# An antibody Fv against Thermoplasma acidophilum DNA topoisomerase 1

The starting design was a 224-residue antibody Fv that sat across a helix and the neighbouring strands of DNA topoisomerase 1 (topA) from Thermoplasma acidophilum. All structures and binding outcomes described here were predicted by computation, and none was measured.

Target segment: FRIIIAEKADAGRRIAYFLSGGQVKSHRAKGTSYLEFEYNGSKTYLIPLSGHIVEADFESGYSDWNKIDLSDLIDARIVKNIKNKVAYQTLQAFRGKVEEIVIATDYDREGELIGVEALDIIKEGKEEIRRAKFSAL

Starting Fv: VH: EVQLVQSGAEVKKPGATVKISCKVSGYTFTDYYIHWVQQAPGKGLEWMGRVDPYSGETRYNQKFKDKATITADKSTDTAYMELSSLRSEDTAVYFCAREPWLKGYFDSWGQGTLVTVSS VL: DIQMTQSPSSVSASVGDRVTITCKASEDIKVYVAWYQQKPGKAPKLLIYAASSLQSGVPSRFSGSGSGTDFTLTISSLQPEDFATYYCQQSYDFTFGGGTKVEIK

Folding the sequences together gives this model.
Amino acid sequence: FRIIIAEKADAGRRIAYFLSGGQVKSHRAKGTSYLEFEYNGSKTYLIPLSGHIVEADFESGYSDWNKIDLSDLIDARIVKNIKNKVAYQTLQAFRGKVEEIVIATDYDREGELIGVEALDIIKEGKEEIRRAKFSAL
Amino acid sequence: EVQLVQSGAEVKKPGATVKISCKVSGYTFTDYYIHWVQQAPGKGLEWMGRVDPYSGETRYNQKFKDKATITADKSTDTAYMELSSLRSEDTAVYFCAREPWLKGYFDSWGQGTLVTVSS
Amino acid sequence: DIQMTQSPSSVSASVGDRVTITCKASEDIKVYVAWYQQKPGKAPKLLIYAASSLQSGVPSRFSGSGSGTDFTLTISSLQPEDFATYYCQQSYDFTFGGGTKVEIK
Repeated sequence: FRIIIAEKADAGRRIAYFLSGGQVKSHRAKGTSYLEFEYNGSKTYLIPLSGHIVEADFESGYSDWNKIDLSDLIDARIVKNIKNKVAYQTLQAFRGKVEEIVIATDYDREGELIGVEALDIIKEGKEEIRRAKFSAL
Repeated sequence: EVQLVQSGAEVKKPGATVKISCKVSGYTFTDYYIHWVQQAPGKGLEWMGRVDPYSGETRYNQKFKDKATITADKSTDTAYMELSSLRSEDTAVYFCAREPWLKGYFDSWGQGTLVTVSS
Repeated sequence: DIQMTQSPSSVSASVGDRVTITCKASEDIKVYVAWYQQKPGKAPKLLIYAASSLQSGVPSRFSGSGSGTDFTLTISSLQPEDFATYYCQQSYDFTFGGGTKVEIK
């Protein structure tokens, strides 16, 4: 089946409405959120994001800027923290189970970064990956 | 049984603020968007905005973005709409309604709250 | 925003009559329209979603049709309890039609 990554809930709805030509199932429960429909004979799932899924941060003990010498930050380990637990859990649930991943985030630097974040969570390396623009929606 | 129960009627003076509540029961609050709809006296329905009670994310009709503030409190299963700088043309019935997530229609509505703005 | 032009603005009909209400969207919205009934002093009630799907508990005399830009709500045999105002609503921007008041003679 196919996964479509959209940047915003309303953009995701419009893409699903455009592609489905019919009924769109919505799934929101137990920390997951996605749309389900048929497109070109393939089951398609659309995962709407609401901004970044992860953020860069420092190891524990470096997060209080009032107490940290800036020279210590040069040596601090950079880690990624989950900002959007629902998006992360939804992408994890599909990891390794998809044939095609379509990145439909906005065509700007922020949208490209969000798309990469989603790919890092969901892909295992055998998937066909496409970049799509749905500007008229 | 799904229910959306709104706070009672309000009478306000111009320039005041009002906060309308919409308490839900009979379903999982965070699984549905909550929308707000205005109906001025003798007029039709006009969409104002919505909140996702799970994340707190909002979307507004541009006409109301500087008038309305929509929030949700997961701990009490209650959505709120605050109207600021009230004017006489804000006199209306205000409805809350729920949308099954991203389905695009409102399958249950609150009973409405009349807000009257008069000097 | 997608505009919904609803007609007629009012209709006066007898019990048993077939009543037809139309909405025209300013752009192609496929089937993503809902219809609501509102009685005086009451909240709107969902009748039809996705252009033609009947909401649970709604009498079968109500039906919806259309796709693209032109949509119709039909009451096949008007009953006294059908005195109300009816609204269409599109699912993209949530704009409503102007409403149709159905009055029973």

Numbering is sequential along each chain and follows no antibody scheme. Binder residues are labelled heavy or light.

CDR-H3 occupied the centre, with heavy Trp101 against the target's strands and heavy Leu102 between the helix and target Leu35. Salt bridges joined heavy Arg50 and Arg59 to target Asp10, heavy Glu99 to target Arg13, light Asp93 to target Arg14, and heavy Asp52 to target Arg28. Light Tyr32 and Tyr92 rested against target Tyr17. Each variant was built on the best design so far, called the template.

## Heavy Lys103His and light Val31Asn

Heavy Lys103 in CDR-H3 hydrogen-bonded through its backbone to target Tyr17, while light Val31 in CDR-L1 had no consistent partner. Engineered into the template, these mutations were predicted to loosen binding. The variant had no reliable placement on the target, so contacts could not explain the loss, and neither mutation could be singled out. Both were dropped.

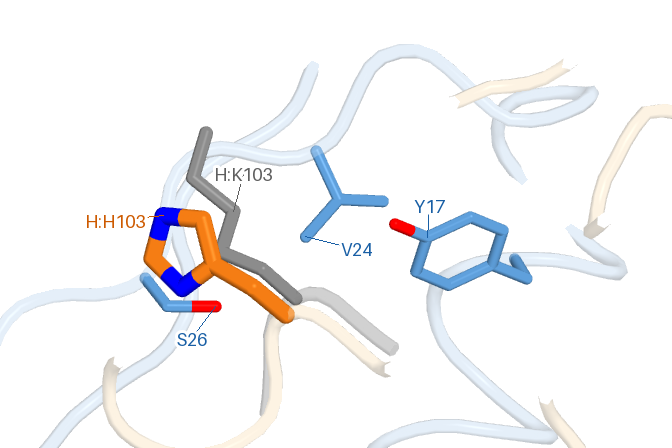
Heavy Lys103His, with the old side chain in gray, the new one in orange, and target Tyr17, Val24 and Ser26 in blue. Throughout, dashed lines are the polar contacts of just the one model drawn; the discussion ignores those that don't recur across predictions.

## Heavy Leu102Ile and light Val31Met

Heavy Leu102 touched target Ala9, Arg13 and Leu35, and its backbone bonded to target Tyr17. Light Val31 lacked a regular contact. With both mutations, the interface was predicted to be worse than the template's. No dependable pose emerged. Isoleucine branches nearer the backbone and may have fitted poorly, but the methionine could also have been responsible. The starting design remained the template.

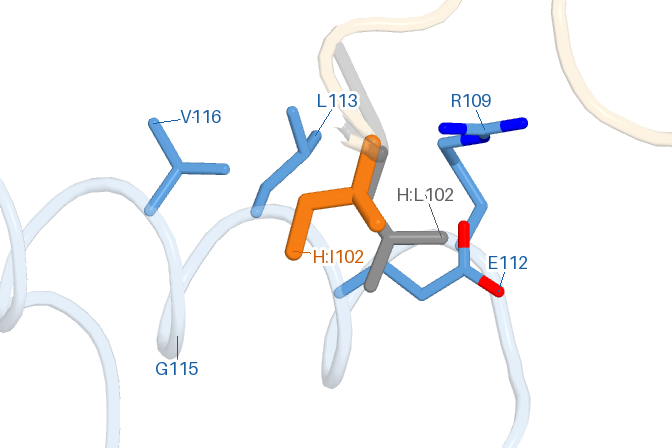
Heavy Leu102Ile, with the old binder overlaid on the new pose, near target Arg109, Glu112, Leu113, Gly115 and Val116.

## Heavy Lys103Arg and light Val31Gln

This variant again replaced heavy Lys103, with its backbone bond to target Tyr17, and the unengaged light Val31. Once the binder took on this pair, its predicted engagement was enhanced. Heavy Arg103 lay against target Ser26 and hydrogen-bonded to its backbone and side chain, while light Gln31 grazed target Gly22 and Gln23. Heavy positions 102 and 103 lost their bonds to target Tyr17. Arginine's several hydrogen-bond donors plausibly suited the strand, though its contribution was not isolated. Both mutations entered the template.

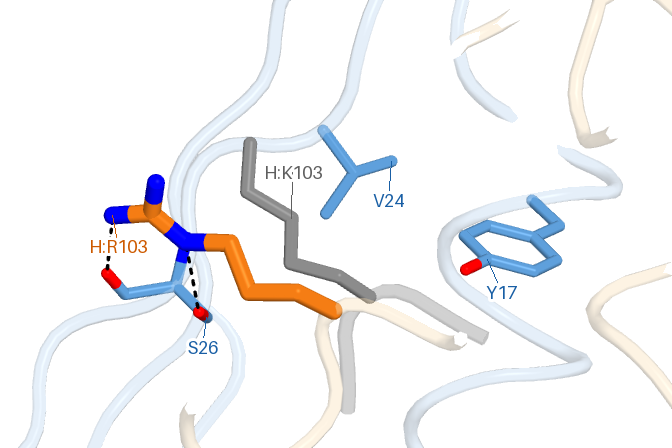
Heavy Lys103Arg beside target Tyr17, Val24 and Ser26.

## Heavy Arg59Gln

Heavy Arg59 in CDR-H2 leaned on target Asp10 and formed a salt bridge with it, close to the like charges of target Arg13 and Arg14. Given glutamine, expected binding was greatly diminished, and the arginine stayed. The variant could not be placed with confidence. The salt bridge was probably worth more than any relief from repulsion.

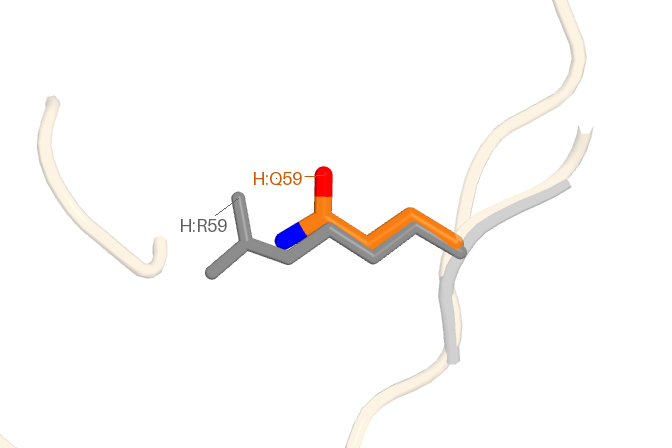
Heavy Arg59Gln, with the old binder overlaid on the new pose and no target residue near enough to draw.

## Heavy Tyr54Trp

Heavy Tyr54 in CDR-H2 rested on target Val86. Introduced into the template, tryptophan was predicted to loosen binding sharply and was not kept. With the pose uncertain, the cause was unclear, although the larger ring may have been too bulky for this spot.

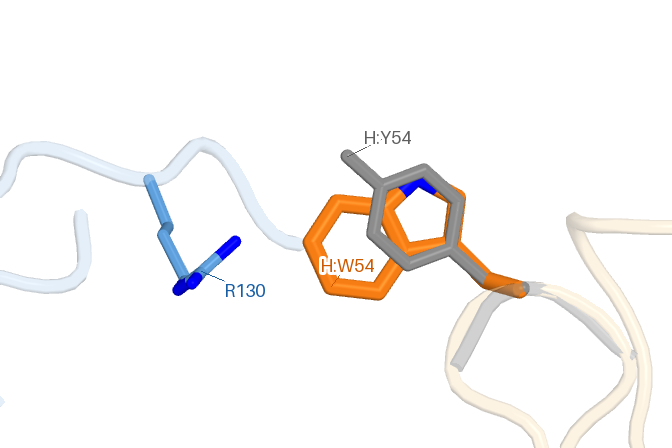
Heavy Tyr54Trp, with the old binder overlaid on the new pose, near target Arg130.

## Heavy Glu57Met

In the template, heavy Glu57 of CDR-H2 hydrogen-bonded to target Ser50, a loop residue. The computed interface for methionine was far worse than the template's, so glutamate remained. No trustworthy pose was obtained. Methionine is a poor partner for a serine hydroxyl, and losing a negative charge near an arginine-rich surface may also have mattered.

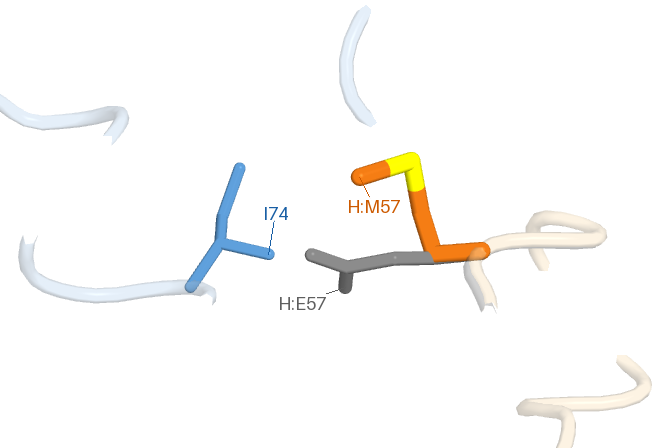
Heavy Glu57Met, with the old binder overlaid on the new pose, near target Ile74.

## Light Phe94Tyr

Light Phe94 in CDR-L3 only brushed target Arg13. When the binder took on tyrosine, its modelled engagement was enhanced. Light Tyr94 hydrogen-bonded to that arginine, suggesting that the hydroxyl made a marginal contact useful while preserving the ring. The mutation was carried forward.

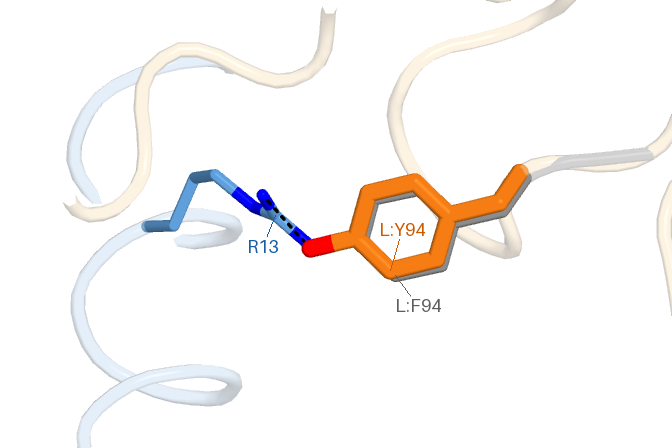
Light Phe94Tyr beside target Arg13.

## Light Tyr92Ile

Light Tyr92 in CDR-L3 lay across target Arg14 and Tyr17. Given isoleucine, expected binding was essentially unaltered. Light Ile92 covered the same residues and made a backbone hydrogen bond to target Arg13, while heavy Tyr54 shifted from target Val86 to target Lys30 and Gly31. Hydrophobic bulk apparently sufficed here without an aromatic ring. The template kept its tyrosine.

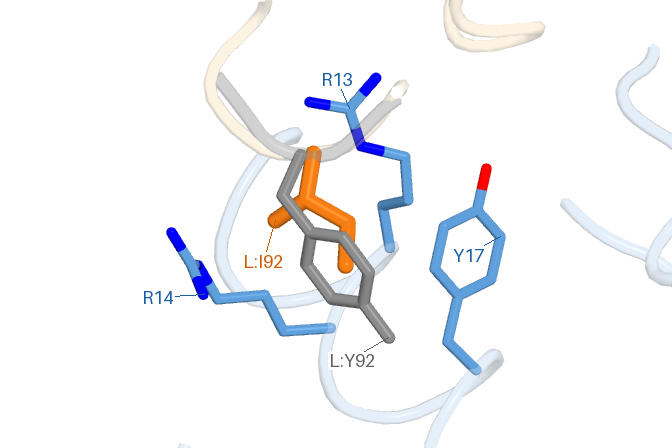
Light Tyr92Ile with target Arg13, Arg14 and Tyr17.

## Light Lys30His

Light Lys30 in CDR-L1 hydrogen-bonded to the backbone of target Tyr17 and Phe18, near the end of the helix. Built into the template, histidine was predicted to preserve binding. Its ring settled on target Gly21, and heavy Asp31 and Tyr54 gained contacts with target Lys30. These gains may simply have offset the lysine's lost bonds. The template was unchanged.

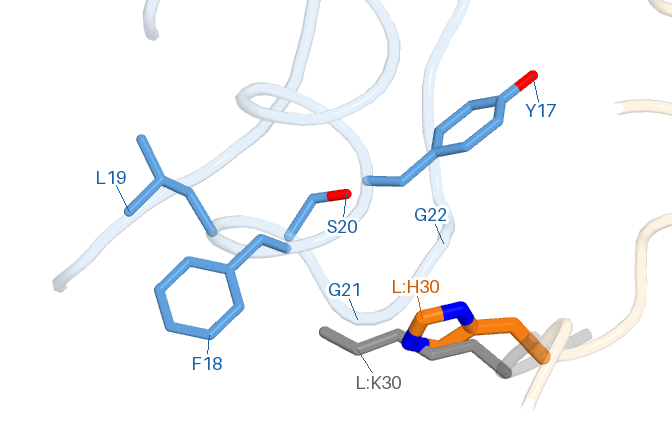
Light Lys30His alongside target Tyr17 through Gly22.

## Light Lys30Phe

Phenylalanine replaced the same lysine that bonded to the backbone of target Tyr17 and Phe18. The predicted interface was about equal to the template's. Light Phe30 pressed against target Phe18, and the backbones of heavy Leu102 and Arg103 bonded to target Tyr17, but heavy Thr30 lost its bond to target Arg28. This looked like another even trade and was not adopted.

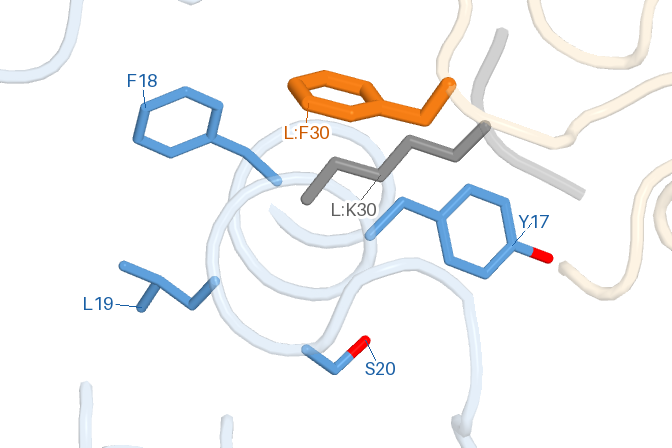
Light Lys30Phe alongside target Tyr17, Phe18, Leu19 and Ser20.

## Light Lys30Tyr

Tyrosine replaced light Lys30, still bonded in the template to the backbone of target Tyr17 and Phe18. With this mutation, the binder's predicted engagement was enhanced. Light Tyr30 spanned target Tyr17, Gly21 and Gly22. Elsewhere, heavy Trp101 took over contact with target Leu35 from heavy Leu102 and lost its backbone bond to target Ser26. Since histidine and phenylalanine had brought no gain, the benefit probably came from a ring that covered both the helix end and the following loop. This variant became the template.

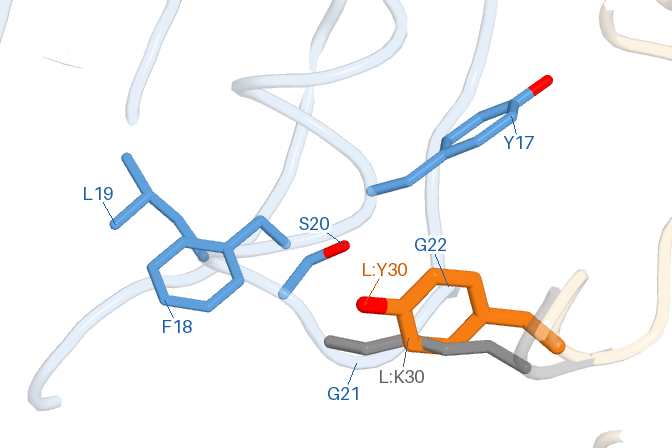
Light Lys30Tyr alongside target Tyr17 through Gly22.

## Heavy Leu102Tyr

Heavy Leu102 now sat against target Ala9 and Arg13. Given tyrosine, expected binding was severely diminished, and leucine was retained. The variant found no convincing pose. Together with the less clear-cut isoleucine result, this suggested a site that was sensitive to side-chain shape.

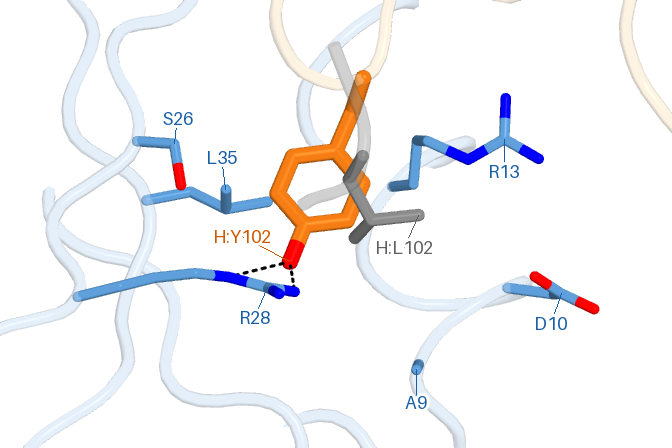
Heavy Leu102Tyr with target Ala9, Asp10, Arg13, Ser26, Arg28 and Leu35.

## Heavy Tyr54Glu

Heavy Tyr54 by now touched target Lys30, Gly31 and Val86. Engineered into the template, glutamate was predicted to loosen binding and was set aside. It kept only the target Val86 contact and formed no salt bridge with target Lys30, whose backbone also lost its bond to heavy Asp31. With tryptophan disfavored too, a single aromatic ring seemed the best fit among those tried.

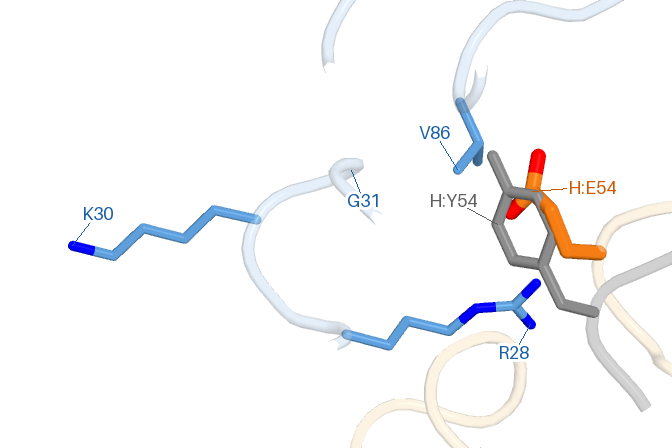
Heavy Tyr54Glu with target Arg28, Lys30, Gly31 and Val86.

## Heavy Arg50His

Heavy Arg50 in CDR-H2 formed a salt bridge with target Asp10 while lying near target Arg13. The computed interface for histidine was worse than the template's, so arginine stayed. Heavy His50 made no lasting contact, probably because it was too short and largely uncharged. A regained salt bridge between light Asp93 and target Arg14 did not compensate.

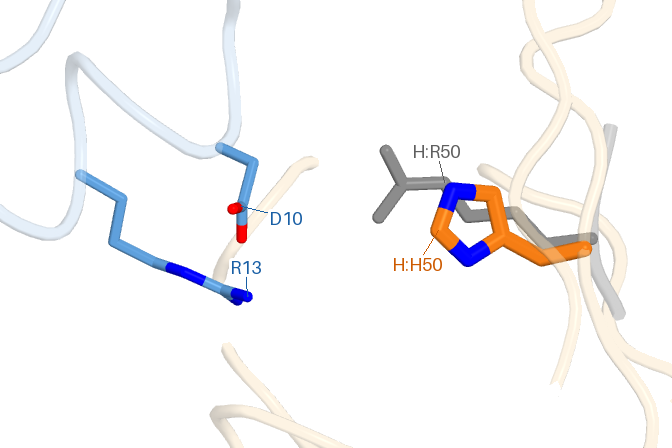
Heavy Arg50His with target Asp10 and Arg13.

## Heavy Lys103Arg with light Lys30Tyr, Val31Gln and Phe94Tyr

The best design carried these four mutations. It ranked far above the start in predicted binding, and its interface was modelled with moderate confidence.

Final Fv: VH: EVQLVQSGAEVKKPGATVKISCKVSGYTFTDYYIHWVQQAPGKGLEWMGRVDPYSGETRYNQKFKDKATITADKSTDTAYMELSSLRSEDTAVYFCAREPWLRGYFDSWGQGTLVTVSS VL: DIQMTQSPSSVSASVGDRVTITCKASEDIYQYVAWYQQKPGKAPKLLIYAASSLQSGVPSRFSGSGSGTDFTLTISSLQPEDFATYYCQQSYDYTFGGGTKVEIK

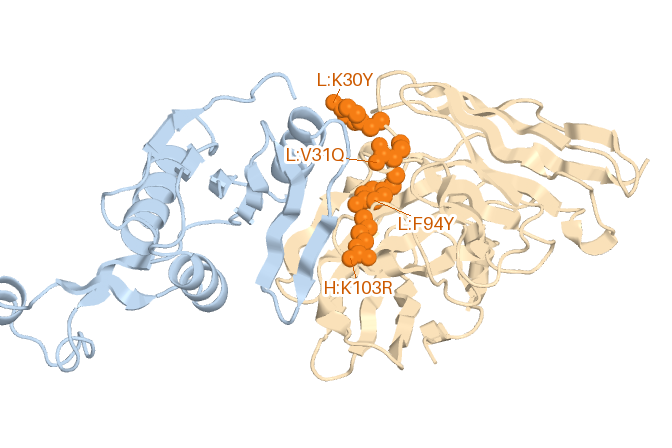
The final complex, with the target in pale blue, the binder in pale orange, and side chains that differ from the start as orange spheres.

## What this target wants from a binder

The predictions favored a hydrophobic centre bordered by matched charges. Heavy Trp101 supplied a broad ring for the strands, and heavy Leu102 an aliphatic side chain for the helix. Target Asp10 called for long, positive side chains at heavy 50 and 59, while target Arg13 and Arg28 paired with heavy Glu99 and Asp52.

Around the edge, the predictions favored tyrosine at heavy 54 and light 30, the latter joining light Tyr32 and Tyr92 around target Tyr17. Light 92 also accepted isoleucine. Heavy Arg103 and light Gln31, favored as a pair, ended up bonded to the backbone of target Ser26 and Gly22, respectively. Tyrosine was preferred at light 94, although its bond to target Arg13 was not among the final contacts.

The changes predicted to be worth avoiding were removing the charge at heavy 50, 57 or 59, putting tyrosine at heavy 102, and replacing heavy Tyr54 with a larger ring or an acid.